# Mutating a minibinder against a nyctalopin-like protein

The surface this binder covers lies near the end of the target chain, where a loop leads into a short β-strand. The target is a nyctalopin-like sequence from Coraciiformes, possibly one domain of the protein, and the binder has 87 residues.

Target: MCKCAPEEIIHCNRSGLRALPAEIAASTTSLNLSNNYLRILTTSTFRNLTFLHSLWLDGNNLTFLSPGTFHALSKLRELKDSI

Starting binder: LKFNSITLKGADDSDVEKVLEIIKDISSEGSKKSDKKLVKKIVKRLSELFGNDLSDVKAIEKKDKIKILLERKDSSYNIELKKDKNN

The two are predicted to dock like this:
Amino acid sequence: MCKCAPEEIIHCNRSGLRALPAEIAASTTSLNLSNNYLRILTTSTFRNLTFLHSLWLDGNNLTFLSPGTFHALSKLRELKDSI
Amino acid sequence: LKFNSITLKGADDSDVEKVLEIIKDISSEGSKKSDKKLVKKIVKRLSELFGNDLSDVKAIEKKDKIKILLERKDSSYNIELKKDKNN
């Protein structure tokens, strides 16, 4: 289950997610999706989260990342991913 | 040697995907390469990507991670590679 913290920080880590929840506020600046079951990211996945500075995707075993997946994230300053 | 994760700080959206591609490509070449050889290759590929915008590159090798610091004209780009346990 995702938990809100101060400064538009959302913790969705270890929440059993297979897709990004629809209820993530567009004002979110930090999104922790670590240790879920996200496998495919596309250009639509983060399209509305244009204020994101920080995005954690590690621990998901991502198998596909469409070119342009992060295109809308013009303010992105930190990305964590598994290798 | 294998890495568990990568953290990119100071990224802009067009560089993030290219940097991820470079790191993942080099990491997939196998776990038998030394830390020194992998770091050297990563630094080379990143220097080619940023070209004349890059004023300095430093690699800091630690027990559990490797930090690569890219100094650009107006900014710094920080890459942290978390090592797999005890290869």

Every structure and effect on binding here is a computed prediction, not a measurement. Each round mutates the incumbent, meaning the best binder so far, and is compared with it.

## Round 1: Thr7Ala + Val16Thr

Thr7, on the binder's first strand, grazes target residues 78–80, while Val16, on its first helix, packs against target Phe70 and Leu79. Predicted affinity falls sharply, and no reliable pose emerges. A hydroxyl in that greasy patch could be costly, as could losing strand-friendly threonine.

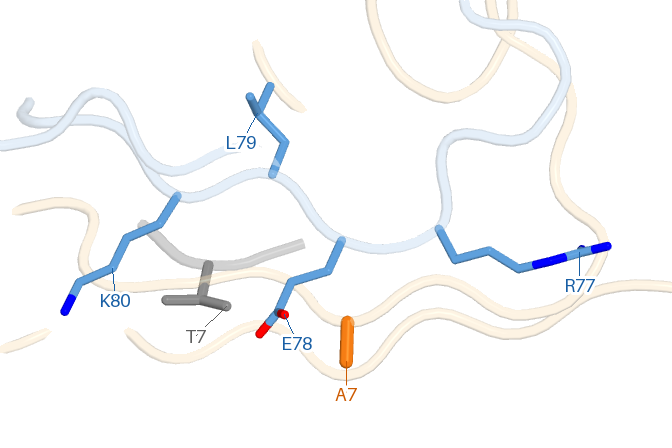
Thr7Ala, laid onto the earlier pose, near target Glu78, Leu79 and Lys80, with the old side chain gray, the new one orange and target residues blue. Throughout, dashed lines are the polar contacts of just the one model drawn; the text follows the consensus of the predictions, so the two can differ.

## Round 2: Ser5Asp + Leu20Gly

Strand residue Ser5 brushes target residues 80–83, and helix residue Leu20 rests on target Leu79. Binding is expected to decrease greatly, with the pose left uncertain. Glycine removes packing and tends to destabilize helices, while aspartate may repel target Asp81.

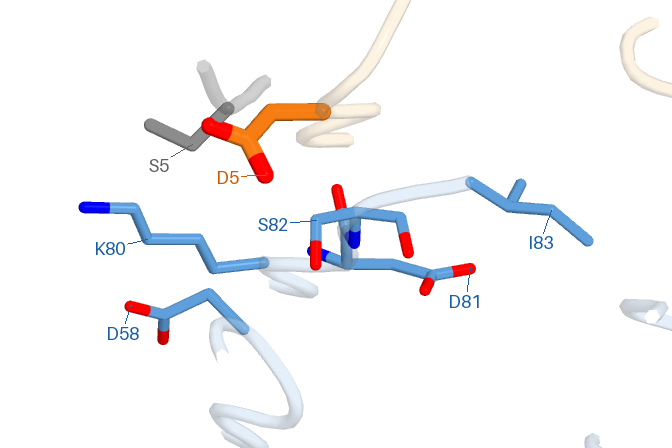
Ser5Asp near target Lys80, Asp81, Ser82 and Ile83.

## Round 3: Glu17Gln + Lys24Asp

On the helix, Glu17 hydrogen-bonds to the target backbone at Gly68, Thr69 and Phe70, and Lys24 forms a salt bridge with target Asp81. The predicted effect is strongly unfavorable, again without a dependable pose. Asp24 would turn attraction into repulsion, and neutral glutamine may hold the loop less well.

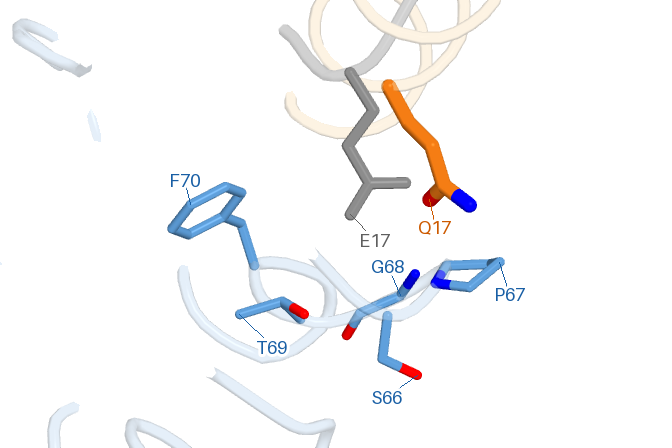
Glu17Gln beside target Gly68, Thr69 and Phe70.

## Round 4: Phe3Tyr + Leu8Ile

Loop residue Phe3 packs on target Ile83, while strand residue Leu8 meets target Leu79 through both backbone and side chain. Per the model, the pair probably boosts affinity greatly, and it becomes the incumbent.

Tyr3 only skims Ile83, and Ile8 keeps just the backbone bond. Binder Lys24 gains a hydrogen bond to the backbone of target Ser82, and binder Asp84 pairs with target Lys80, though close to the like-charged target Asp58. The helix loses some contact with the target loop. Perhaps β-branched isoleucine steadies the strand, but neither mutation is tested alone.

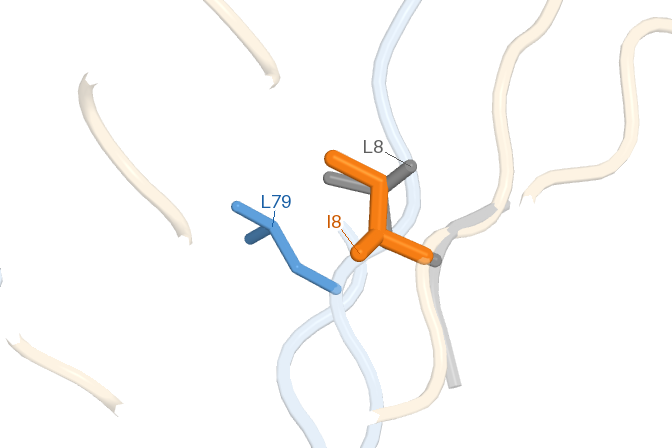
Leu8Ile beside target Leu79.

## Round 5: Ile6Val + Asp84Asn

Ile6 pairs with the backbone of target Asp81 and packs on both it and target Ile83. Loop residue Asp84 has its salt bridge to target Lys80. Predicted binding places this variant below the incumbent. Val6 keeps the backbone bond but stops packing on Asp81, and Asn84 makes no lasting contact. Either loss could matter.

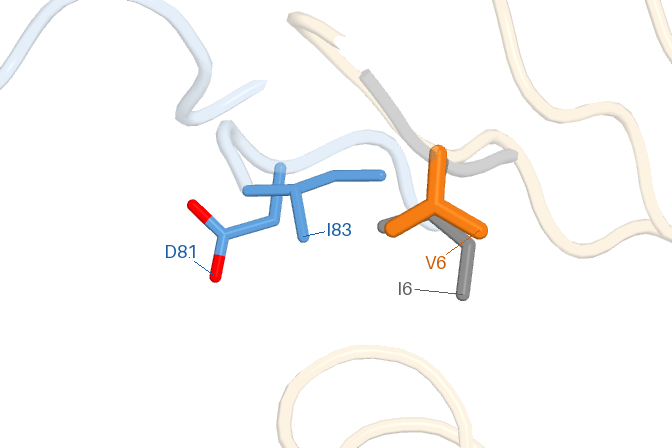
Ile6Val beside target Asp81 and Ile83.

## Round 6: Asp13Arg + Leu81Lys

Loop residue Asp13 lies against target Leu73 and Ser74, and the binder's Leu81, on its fourth strand, hardly reaches target Ile83. With both mutations, recognition is predicted to deteriorate badly, and no trustworthy pose remains. Arginine may crowd the site, or lysine may disturb the binder's fold.

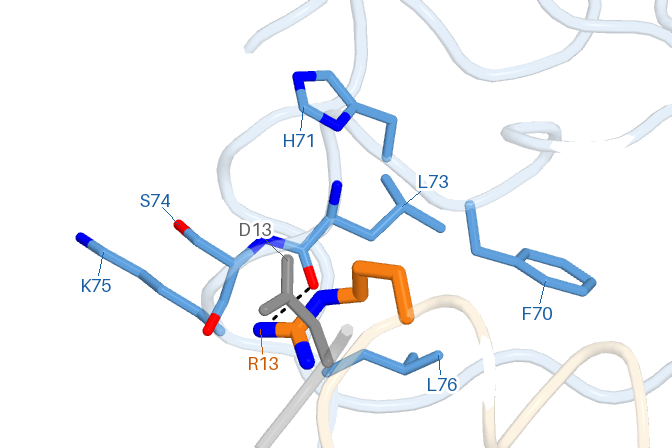
Asp13Arg near target Leu73, Ser74 and Lys75.

## Round 7: Lys9Arg + Val16Ile

Strand residue Lys9 packs on target Glu78 and forms a salt bridge with it, and Val16 touches target Leu79. Predicted affinity improves, so both mutations carry forward. Arg9 and Ile16 keep the same partners, leaving the gain unexplained by contacts alone. Isoleucine's extra carbon or arginine's broader charged group may fit more snugly.

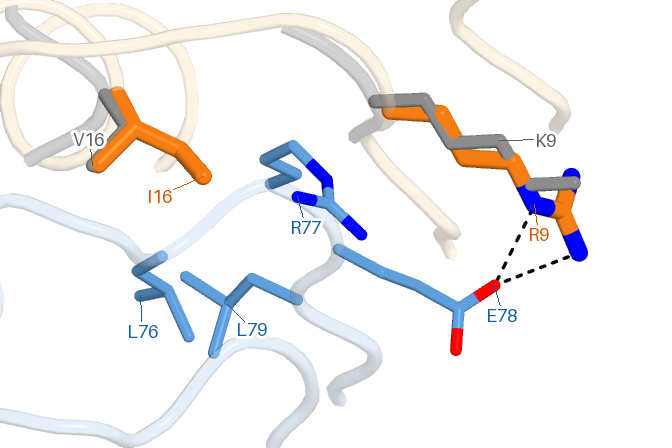
Lys9Arg + Val16Ile near target Glu78 and Leu79.

## Round 8: Ile6Val + Asp84Asn

This pair returns on the new incumbent, where Ile6 still packs on target Asp81 and Ile83, and Asp84 still pairs with target Lys80. Binding is expected to decrease. The Asp81 packing and the salt bridge disappear again, and new contact between binder Tyr3 and target Ile83 apparently fails to compensate.

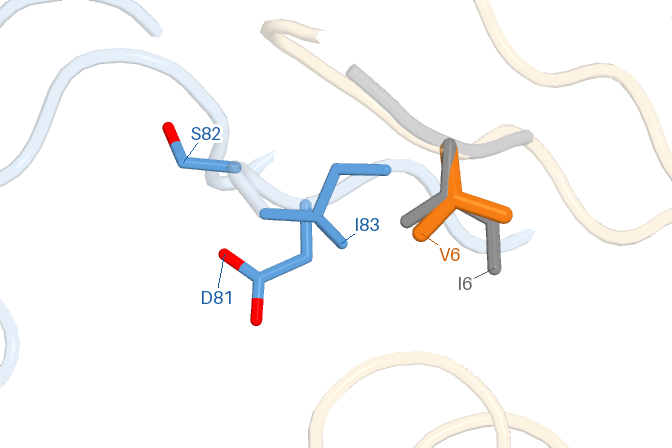
Ile6Val near target Asp81, Ser82 and Ile83.

## Round 9: Gly10Thr + Asp84Asn

Gly10, just past the first strand, makes a backbone hydrogen bond with target Arg77, and Asp84 pairs with target Lys80. The predicted effect is about nil, so the incumbent stays. Thr10 preserves the backbone bond, while Asn84 drops the salt bridge. Threonine might be offsetting that loss.

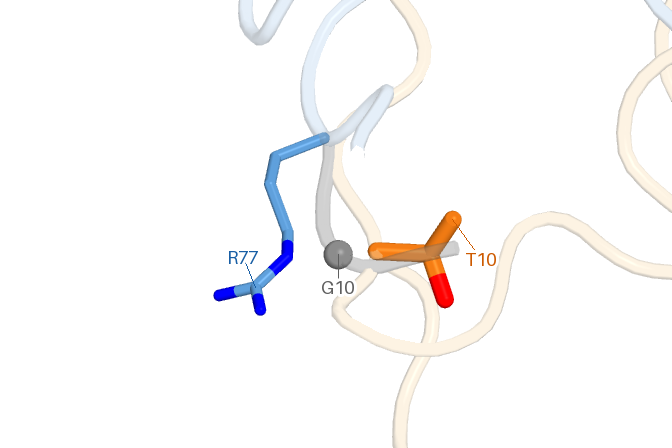
Gly10Thr beside target Arg77.

## Round 10: Asn4Gly + Asp84Asn

Asn4 opens the binder's strand with a backbone bond to target Ile83, and Asp84 lies between target Lys80 and Asp58. The model suggests this pair lowers affinity. Gly4 retains the bond, but its flexibility may loosen the strand, and Asn84 again lacks a partner.

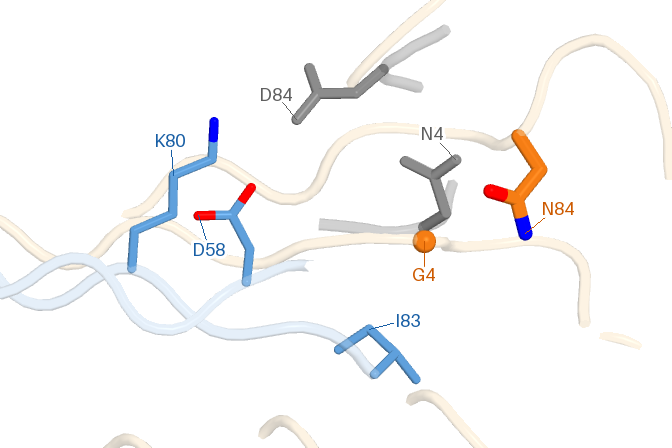
Asn4Gly + Asp84Asn with target Asp58, Lys80 and Ile83.

## Round 11: Asp84Asn + Lys85Pro

Of these neighbors in the binder's tail, only Asp84 has steady target contact, including its bridge to Lys80. The variant's predicted binding falls below the incumbent's. Neither new residue engages the target, and binder Lys24 loses its bond to target Ser82. The missing salt bridge is a plausible contributor.

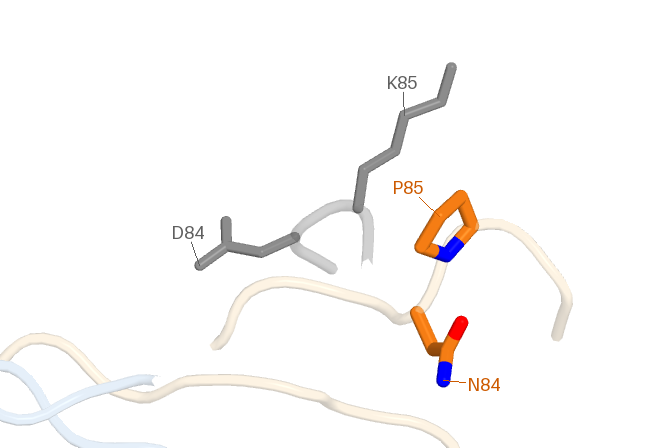
Asp84Asn + Lys85Pro, with the old binder laid onto the new pose and no target residue near enough to draw.

## Round 12: Arg9Tyr + Asp12Tyr

Arg9 bridges to target Glu78, while loop residue Asp12 grazes target Ser74. Recognition is predicted to continue roughly unaltered, and neither mutation is kept. Tyr9 packs on Glu78 without a salt bridge, and Tyr12 packs on target Leu73 and Ser74. Added packing may balance the lost charge pair.

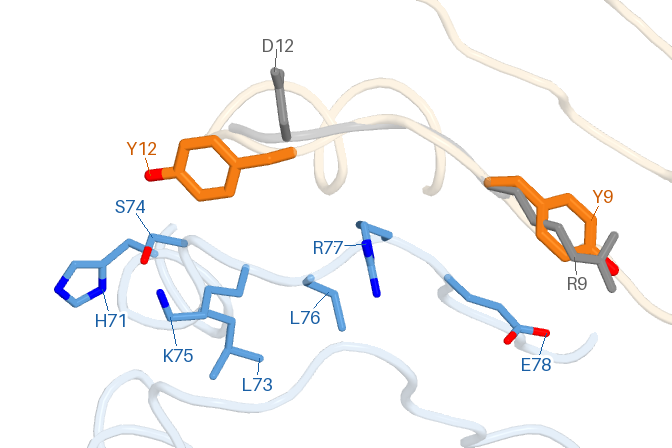
Arg9Tyr + Asp12Tyr near target Leu73, Ser74 and Glu78.

## Round 13: Leu1Val + Asp84Glu

Leu1, at the binder's tip, has no steady target contact, whereas Asp84 pairs with target Lys80. Predicted affinity is much reduced. Neither Val1 nor Glu84 holds on to the target, so keeping the charge does not preserve the bridge. The contacts do not explain so large a drop.

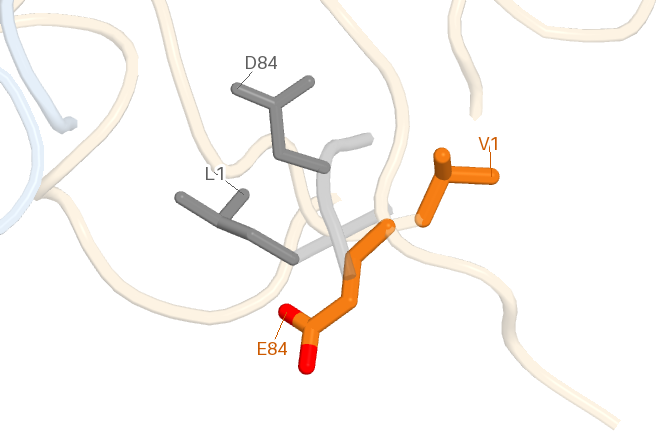
Leu1Val + Asp84Glu, with the old binder laid onto the new pose and no target residue within drawing range.

## Round 14: Arg9Lys + Ile16Leu

Arg9 pairs with target Glu78, and Ile16 packs on target Leu79. Binding is expected to decrease steeply. Lys9 keeps the salt bridge, but Leu16 touches target Leu76 instead of Leu79, and the binder's Lys24 and Asp84 lose their links to target Ser82 and Lys80. Since Lys9 served in the round 4 incumbent, leucine's shape is the likelier cause.

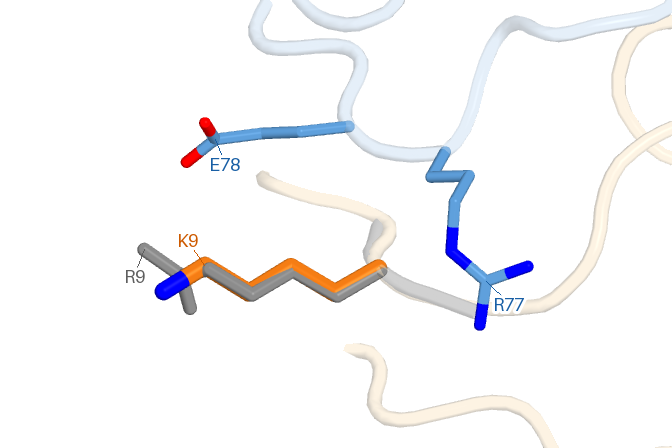
Arg9Lys near target Arg77 and Glu78.

## Round 15: Gly10Thr + Asp13Ala

Gly10 bonds to the backbone of target Arg77, and Asp13 by now has no steady target contact. The predicted effect is favorable, giving a new incumbent. Thr10 keeps the backbone bond, and Ala13 packs on target Leu76, which plausibly prefers a methyl group to a carboxylate. The gain comes even though binder Asp84 loses both its bridge to target Lys80 and its closeness to target Asp58.

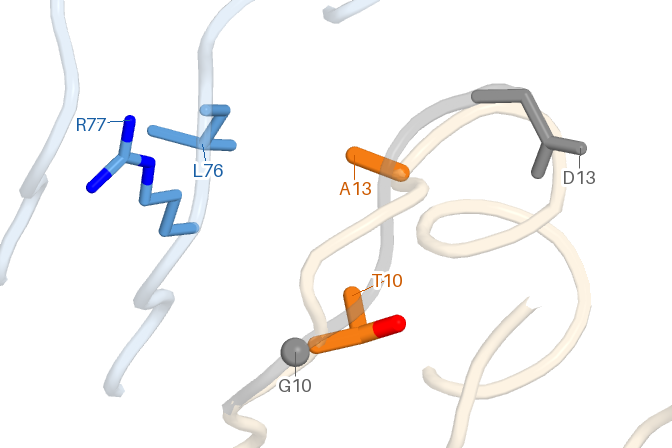
Gly10Thr + Asp13Ala beside target Leu76 and Arg77.

## Round 16: Ile6Val + Asp84Asn

Ile6 still packs on target Asp81 and Ile83, but Asp84 now only brushes target Lys80. Per the model, affinity probably changes little, and the incumbent stands. Val6 keeps both packing partners this time, and Asn84, though out of contact, has no salt bridge to forfeit. That may be why the pair is now tolerated.

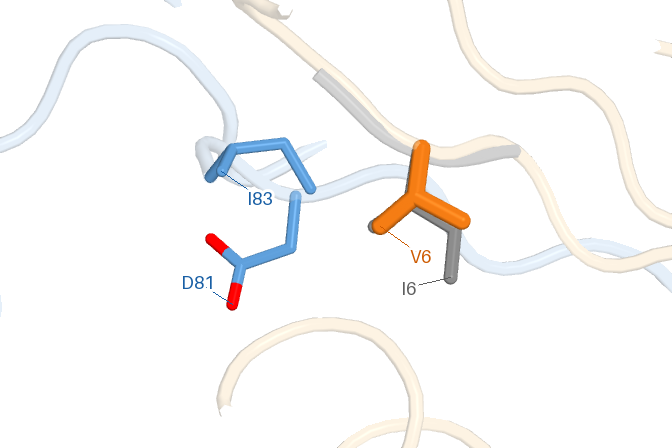
Ile6Val with target Asp81 and Ile83.

## Round 17: Ile6Val + Ser27Val

Ile6 and helix residue Ser27 both pack on target Ile83, with Ile6 also covering target Asp81. Predicted binding is about level with the incumbent, which stays. Both valines touch Ile83, though Val6 loses its packing on Asp81. This end of the site seems to accept modest size changes.

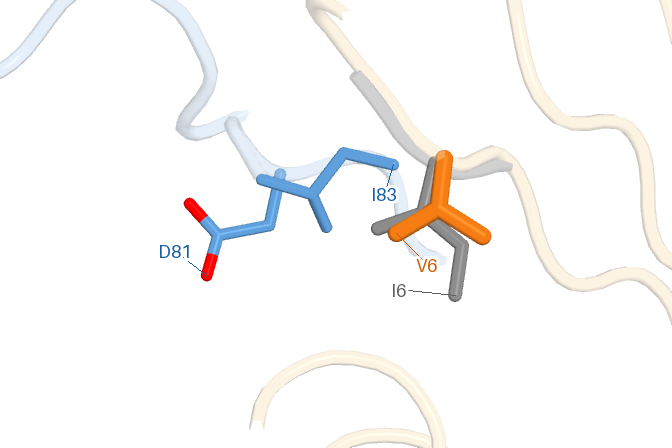
Ile6Val next to target Asp81 and Ile83.

## Round 18: Asn4Leu + Glu17Ser

Asn4 bonds to the backbone of target Ile83, while Glu17 lies along target Pro67, Gly68 and Phe70 and hydrogen-bonds to that loop's backbone. Recognition is predicted to deteriorate. Leu4 keeps its backbone bond, but Ser17 merely grazes Pro67 and Phe70. Serine is probably too short to reach the loop's hydrogen-bonding groups.

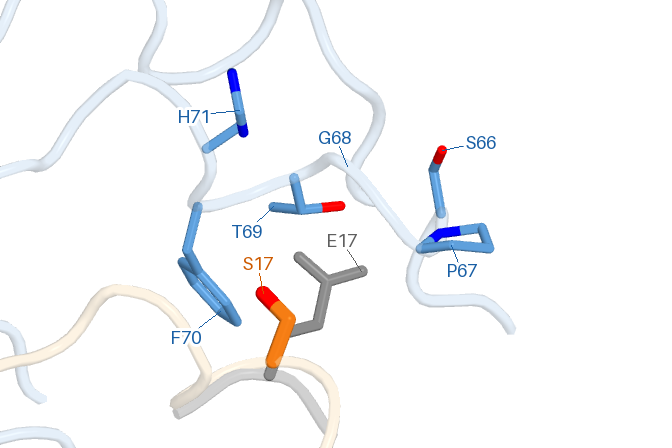
Glu17Ser beside target Pro67, Gly68, Thr69 and Phe70.

## Round 19: Ile8Met + Ala13Trp

Ile8 pairs with the backbone of target Leu79, and Ala13 sits on target Leu76. Predicted affinity is reduced. Met8 keeps the backbone bond, while Trp13 spreads over target residues 76–79 and hydrogen-bonds to the Leu76 backbone. However, binder Ile16 loses Leu76, and binder Glu17 loses part of its hold on the target loop. Tryptophan's bulk may displace the helix, or methionine may support the strand less well.

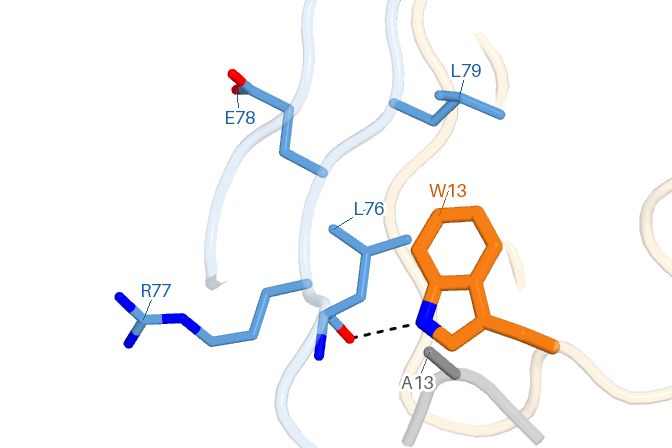
Ala13Trp against target Leu76, Arg77, Glu78 and Leu79.

## What this target wants

The best design is the round 15 incumbent, carrying Phe3Tyr + Leu8Ile + Lys9Arg + Gly10Thr + Asp13Ala + Val16Ile. It is predicted to bind far better than the starting binder, with a confidently modelled interface.

Final binder: LKYNSITIRTADASDIEKVLEIIKDISSEGSKKSDKKLVKKIVKRLSELFGNDLSDVKAIEKKDKIKILLERKDSSYNIELKKDKNN

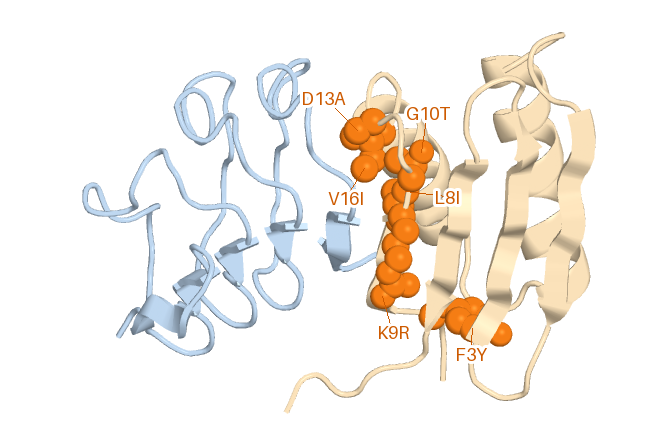
The final complex, with the target pale blue, the binder pale orange and side chains that differ from the start as orange spheres.

The predictions favor a binder that pairs with the target's strand, with positions 4, 6, 8 and 10 bonding to the backbone of target Ile83, Asp81, Leu79 and Arg77. The best design has β-branched residues at 6, 7, 8 and 10, and arginine at 9 facing target Glu78.

Beside that strand, they favor a small nonpolar residue at 13 on target Leu76, isoleucine at 16 on target Leu76 and Leu79, and leucine at 20 on target Phe70. Glutamate at 17 holds the backbone of target residues 68–70, and lysine at 24 meets target Asp81. Aspartate at 84 seems worth keeping while it pairs with target Lys80.

Since mutations come in pairs, individual blame is tentative. Still, the predictions argue against glycine at 4 or 20, acids at 5 or 24, bulk at 13, threonine or leucine at 16, and glutamine or serine at 17.